Designing a nanobody against a BrnT family toxin

The target is a bacterial toxin of the BrnT family, or possibly one domain of it: MPLTFEWDANKARTNLAKHGIGFEEASTVFGDNLSLTILDPLHSEMEDRFVTIGTSHRGKLLVVVHTERGENMRIISARPARRREQKSYEEKTSEIQ

The site lies largely on its beta strands, with neighbouring loops and helices, and mixes hydrophobic side chains with acidic ones. The starting binder is a 122-residue nanobody: EVQLVESGGGLVQPGGSLRLSCAASGFNSRRYRMSWVRQAPGKGLEWIGEIVGTRLPKYNPSLKSLVTISRDNSKNTLYLQMNSLRAEDTATYYCTAGPLGTWGSRLYFEYWGQGTTVTVSS

Predicted starting complex, target first:
Amino acid sequence: MPLTFEWDANKARTNLAKHGIGFEEASTVFGDNLSLTILDPLHSEMEDRFVTIGTSHRGKLLVVVHTERGENMRIISARPARRREQKSYEEKTSEIQ
Amino acid sequence: EVQLVESGGGLVQPGGSLRLSCAASGFNSRRYRMSWVRQAPGKGLEWIGEIVGTRLPKYNPSLKSLVTISRDNSKNTLYLQMNSLRAEDTATYYCTAGPLGTWGSRLYFEYWGQGTTVTVSS
């Protein structure tokens, strides 16, 4: 089954204004086989929130906060990766190879 | 007291299918990346794939069409479905778990099961 996504429309609009990243593009990060996922350190006690770093279909390295909602992947926020996150992505992906 | 116990290995004919299970205990496996790794006789370890949550499997590109990884949250169990098996798939298959830590974590394969042996032979 392909992944299905959901999100709050208002949050998607504010995220695009703030970070320049639409949630449609953010969802394409989950097609990156080299993406890396960790628990969100800020919000994991009452629901499992995850942070995924990966490359979008437009070639941008993004950091996407998400959770599972039934059969859907709920996107909570998305932004471009910072330099430290990019370095971590490059190091982890080279170790896999 | 983390335990990972694989099961489902055995003898299978070429072209057959097999599903391996990994029962996890002693930790909240939802907060862990879980993986399958195999080792053929006389060879090194080969990463098969991993899963985070129930929706985010990732696979070794060379095995992607042959395997499916899934996870049953209610049973704390990881699965590996293998199809169209070949003699070269003969190996010991290991279940592993590593915490979902920071981006720089080196504990990717912190816990290992004892392995289950799959033999593909006519």

Numbering runs sequentially along each chain and follows no antibody scheme. Nothing here is measured; every structure and outcome is predicted.

Trial 1. Problem: Trp103, in the binder's CDR3, rests against target Leu36, Ile38, Val51, Thr52, Ile53 and Ser88. Would swapping the starting design for the W103F variant improve binding? Solution: No, it is a predicted setback. The variant cannot be placed reliably on the target. Phenylalanine is probably too small to cover this broad, mostly hydrophobic patch as tryptophan does.

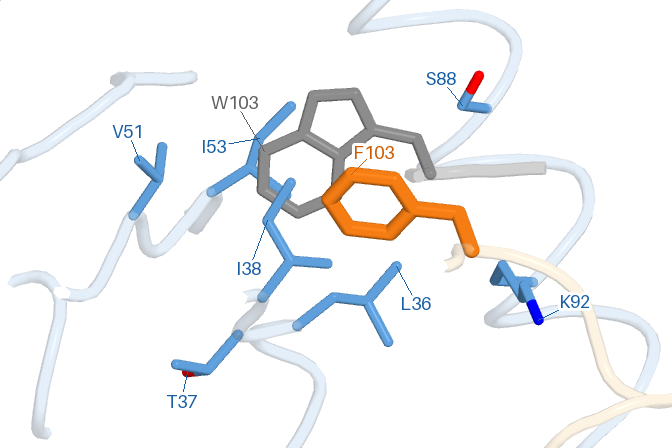
W103F is laid onto the starting pose near target Leu36, Ile38 and Ile53, with the old side chain gray, the new one orange and target residues blue. Each close-up shows one of several predicted models, with close polar atoms joined by dashes; the text follows the consensus of the predictions, so the two can differ.

Trial 2. Problem: Suppose R31S is introduced in CDR1, where binder Arg31 lies against target Leu39. What happens to binding? Solution: It is predicted to weaken greatly. No dependable bound arrangement emerges. Serine presumably lacks the reach that lets arginine lay its long side chain against the leucine.

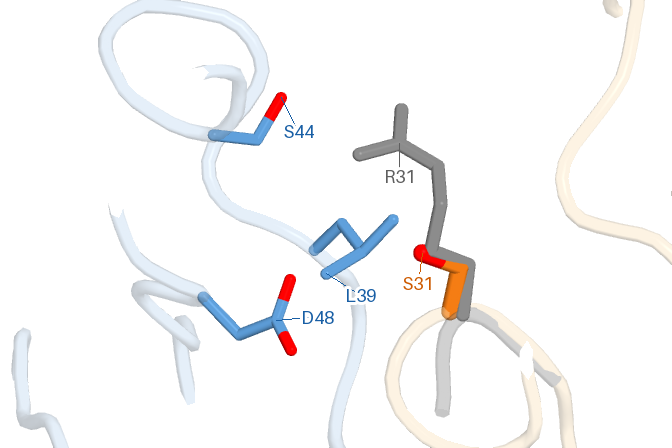
R31S is overlaid on the starting pose beside target Leu39, Ser44 and Asp48.

Trial 3. Problem: Binder Arg30, also in CDR1, only grazes target Asp48 and Phe50. Is there any binding benefit from R30V? Solution: None; it is a large predicted liability. The model finds no convincing complex. Such light contacts hardly explain the loss, though valine may forfeit a useful charge attraction to target Asp48.

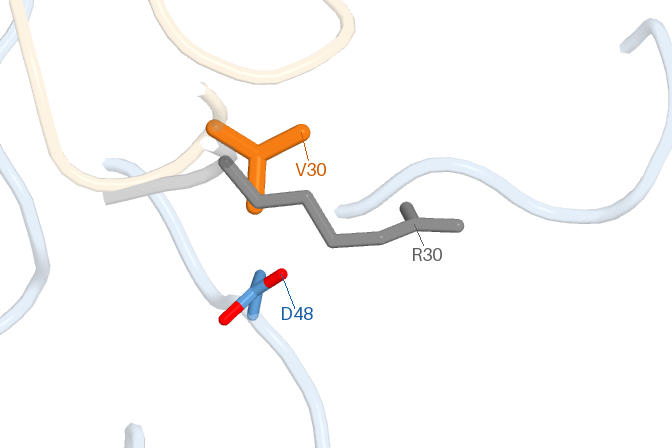
R30V is overlaid on the starting pose beside target Asp48.

Trial 4. Problem: R31Y puts an aromatic ring where binder Arg31 meets target Leu39. Does it raise, lower or preserve binding? Solution: It lowers predicted binding sharply. The binder's placement is again uncertain. Since serine and tyrosine both fare badly, bulk alone seems insufficient, and arginine's charge or flexibility may matter.

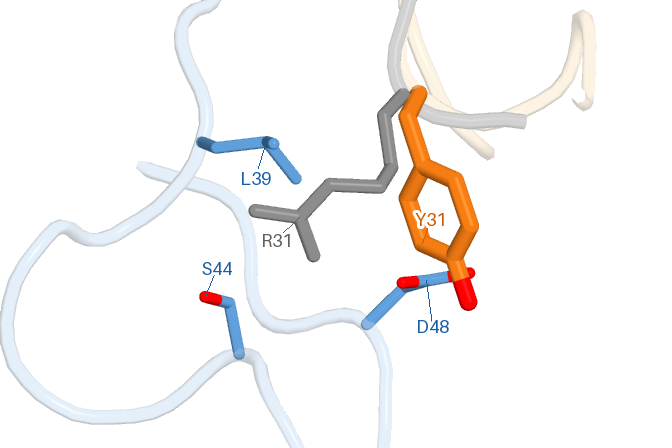
R31Y is overlaid on the starting pose near target Leu39, Ser44 and Asp48.

Trial 5. Problem: Binder Arg106, in CDR3, brushes target Lys92 and Glu95 on a helix. Could R106K give a tighter hold? Solution: No, the predicted hold stays similar, and arginine remains. Lysine keeps the charge but makes no lasting contact, suggesting that those light touches contribute little.

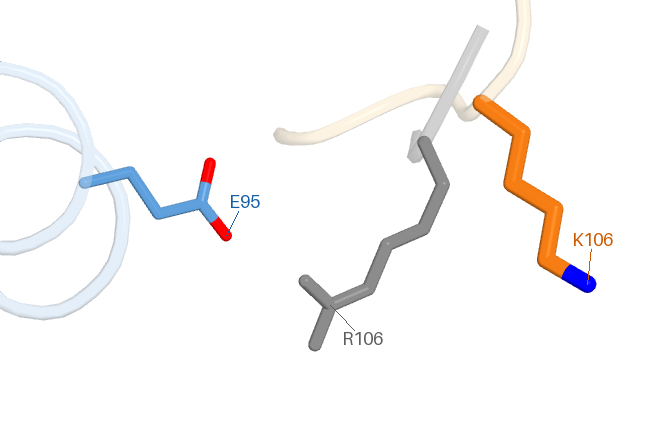
R106K is shown with target Glu95.

Trial 6. Problem: Binder Pro57, in CDR2, has no stable contact with the target. Would switching to the P57T variant improve binding? Solution: Yes, it is a predicted improvement and becomes the best design so far. Thr57 makes no stable contact either, but binder Thr54 now packs against target Glu68. Removing proline's rigid ring may let the loop settle more favorably.

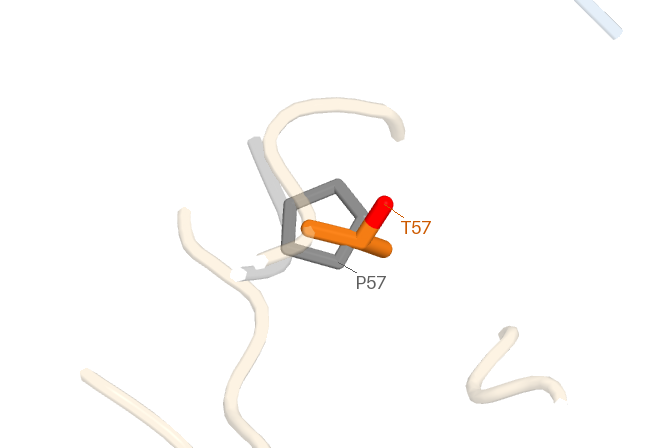
P57T is shown with no target residue near enough to draw.

Trial 7. Problem: Binder Arg33, in CDR1, hydrogen-bonds to the backbone of target Thr37. Suppose R33Q is added to the P57T design: what happens? Solution: Predicted binding changes little, and the mutation is dropped. Gln33 only skims Thr37, but binder Leu56 now packs against that residue, binder Lys58 hydrogen-bonds to it, and binder Trp47 meets target Ile96. These gains may offset the lost bond.

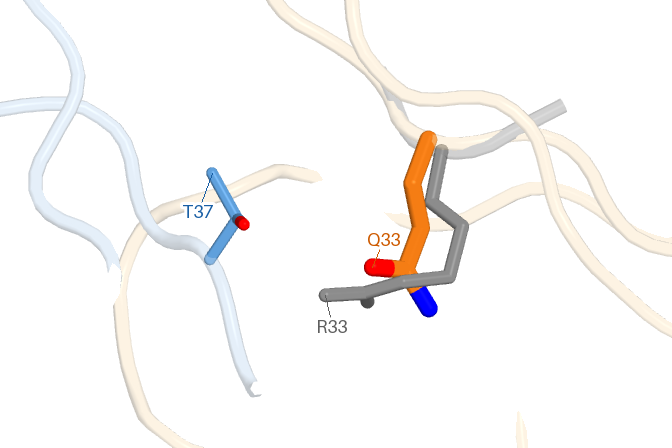
R33Q is shown with target Thr37.

Trial 8. Problem: Binder Thr54, in CDR2, sits against target Glu68 and hydrogen-bonds to it through both backbone and side chain. Does T54D bring any benefit? Solution: Neither benefit nor harm is predicted, so threonine stays. Asp54 keeps the packing and backbone bond but brings two negative charges together, and binder Arg31 loses a hydrogen bond to the backbone of target Ser44. The tolerance suggests that the backbone matters most at position 54.

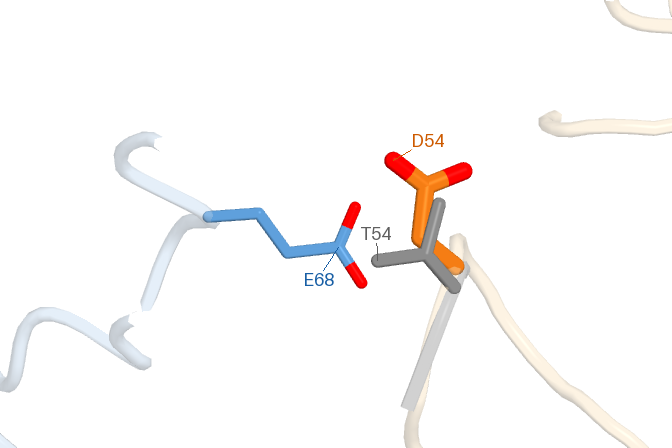
T54D is shown beside target Glu68.

Trial 9. Problem: Binder Gly101, in CDR3, makes no persistent target contact. Does G101D raise, lower or preserve binding? Solution: It raises predicted binding and joins P57T in the best design so far. Asp101 also lacks a steady partner, so contacts do not explain the gain. Replacing flexible glycine might steady the loop.

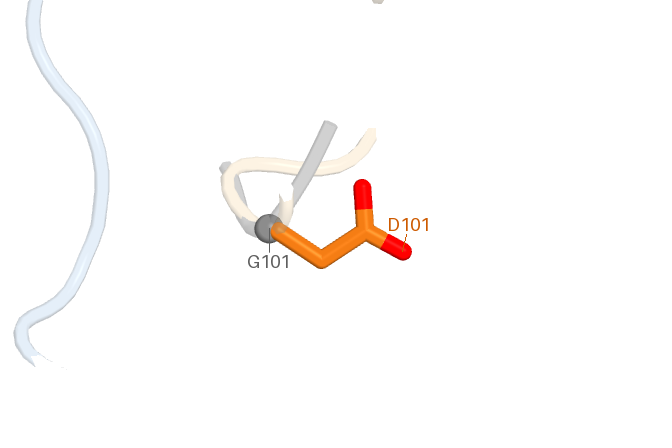
G101D is shown with no target residue within drawing range.

Trial 10. Problem: Binder Leu100, in CDR3, nestles against target Ile38 and Leu39 and shares a backbone-to-backbone hydrogen bond with the latter. Could L100I tighten the hold? Solution: No, the predicted hold is looser. Ile100 keeps only the packing against Leu39. Branching next to the backbone probably spoils the close fit along this target strand.

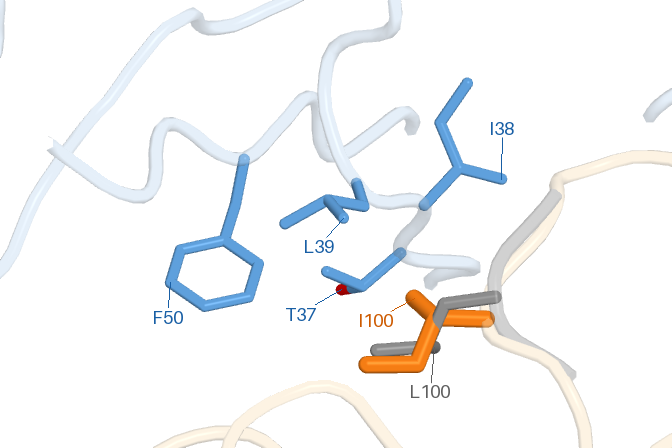
L100I is shown with target Thr37, Ile38, Leu39 and Phe50.

Trial 11. Problem: Binder Gly98, in CDR3, has no regular partner on the target. Would trading the best design so far for its G98A variant improve binding? Solution: No, the prediction is a lateral change, and glycine stays. Ala98 finds no partner either, although binder Trp103 picks up packing against target Thr52. A methyl group seems tolerable here without being useful.

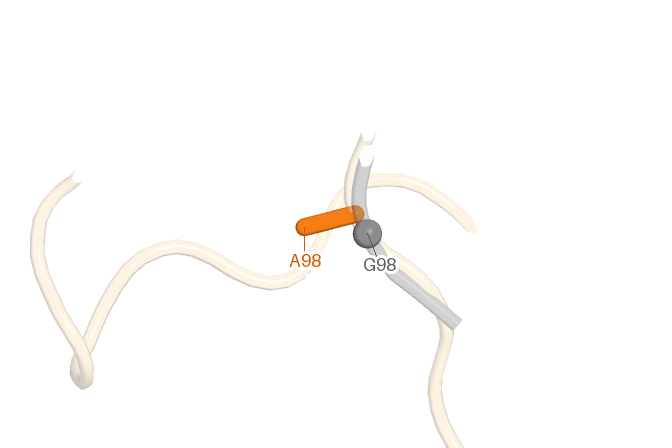
G98A is shown with no target residue close enough to include.

Trial 12. Problem: Suppose T54L removes the hydroxyl through which binder Thr54 bonds to target Glu68. What happens to binding? Solution: Hardly any change is predicted, and threonine is retained. Leu54 keeps only the backbone hydrogen bond to Glu68, while binder Trp47 gains contact with target Ile96. Threonine, aspartate and leucine all make that bond, which probably explains their similar showing.

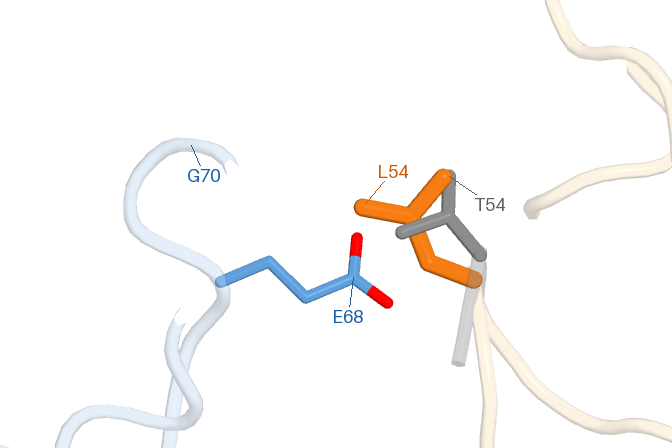
T54L is shown with target Glu68 and Gly70.

Trial 13. Problem: Binder Leu56, in CDR2, tucks against target Phe30 and Met73. Is anything gained from L56D? Solution: No, it is a predicted liability. Asp56 trades that packing for a hydrogen bond to target Thr37. Binder Trp47 also meets target Ile96, and binder Arg106 hydrogen-bonds to the backbone of target Leu34. These additions apparently cannot repay the cost of replacing a hydrophobic contact with a charged group.

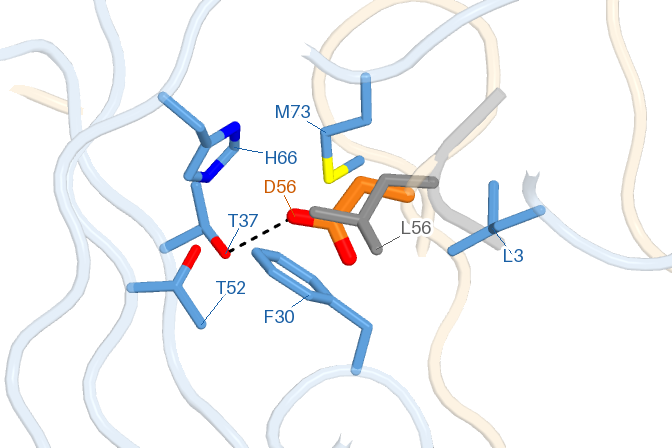
L56D is shown among target residues including Phe30, Thr37 and Met73.

Trial 14. Problem: Binder Gly53, in CDR2, lightly contacts target Phe50 and Glu68. Does G53R raise, lower or preserve binding? Solution: It lowers predicted binding greatly. Arg53 presses against both residues and forms a salt bridge with Glu68, but binder Thr54 loses its backbone bond to that glutamate. The large side chain likely displaces the loop, costing more than the salt bridge returns.

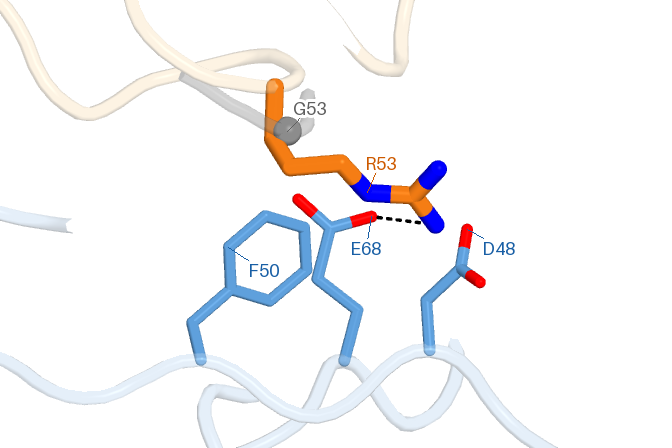
G53R is shown with target Asp48, Phe50 and Glu68.

Trial 15. Problem: L100Y enlarges binder Leu100, which contacts target Ile38 and Leu39 and pairs with the latter's backbone. Could it give a tighter hold? Solution: No, the predicted hold is much looser. Tyr100 touches both and reaches target Phe50, but the backbone bond disappears. Binder Arg31 also loses its packing against target Leu39, as does binder Leu56 against target Met73. As with isoleucine, a different shape seems to disrupt the backbone pairing.

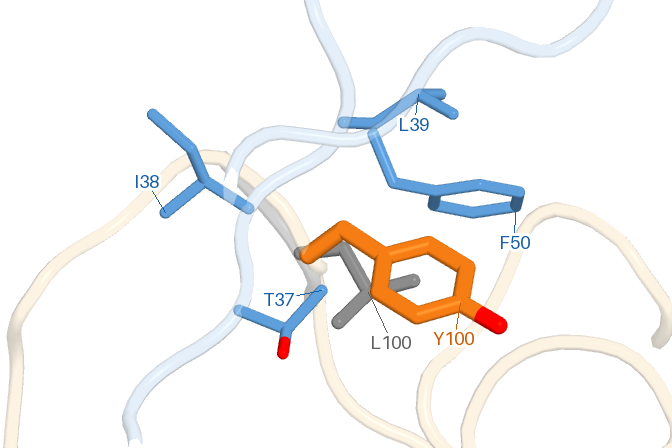
L100Y is shown beside target Thr37, Ile38, Leu39 and Phe50.

Trial 16. Problem: Binder Gly104, in CDR3, just reaches target Lys92. Would swapping the best design so far for its G104R variant improve binding? Solution: Yes, it is a large predicted improvement, and the mutation is kept. Arg104 merely grazes target Leu36 and Lys92, too little to explain the gain. It may restrict the loop's motion or attract acidic target residues such as Glu95 from a distance.

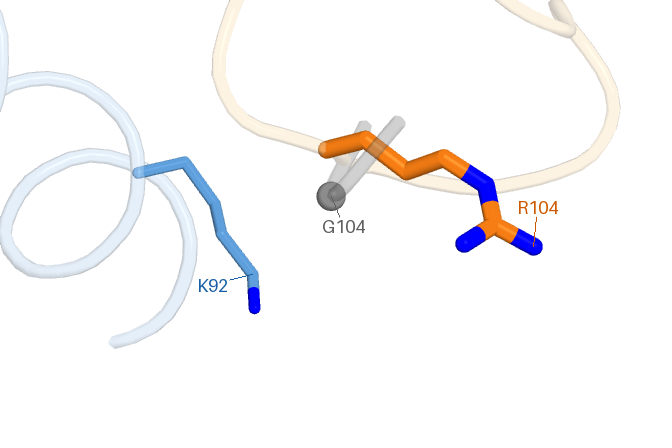
G104R is shown with target Lys92.

The best design overall carries P57T, G101D and G104R: EVQLVESGGGLVQPGGSLRLSCAASGFNSRRYRMSWVRQAPGKGLEWIGEIVGTRLTKYNPSLKSLVTISRDNSKNTLYLQMNSLRAEDTATYYCTAGPLDTWRSRLYFEYWGQGTTVTVSS

It is predicted to bind far better than the starting design, and its interface is modelled with confidence.

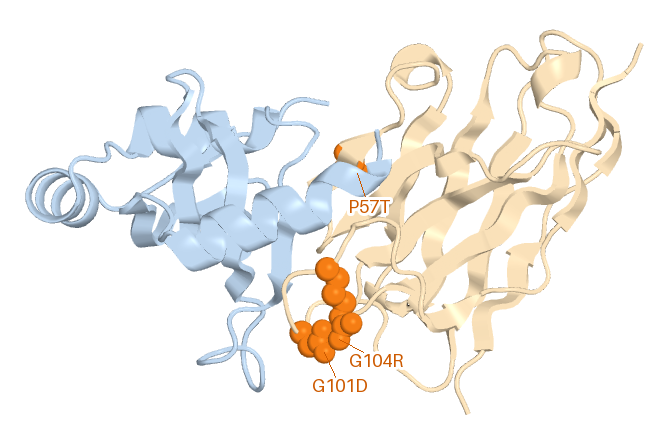
The final complex shows the target in pale blue, the binder in pale orange and the side chains changed from the start as orange spheres.

Against this target, the predictions favor a closely fitted hydrophobic core. The binder's Trp103 spreads a large ring over target Leu36, Ile38, Val51 and Ile53. Its Leu100 packs against target Ile38 and Leu39 while pairing backbones, and its Leu56 covers target Phe30 and Met73. In CDR1, arginine is preferred at both 30 and 31: in the final model, Arg30 forms a salt bridge with target Asp48, while Arg31 contacts target Leu39 and the backbone of Ser44. Binder position 54 accepts varied side chains that keep its backbone bond to target Glu68, and glycine is favored over arginine beside it at 53.

The predicted gains come from loop residues with little direct contact, namely binder Thr57, Asp101 and Arg104. The predictions argue against shrinking the ring at 103, putting isoleucine or tyrosine at 100, placing an acid at 56, replacing the arginines at 30 and 31, or adding side-chain contacts at the price of the backbone hydrogen bonds made by positions 54 and 100.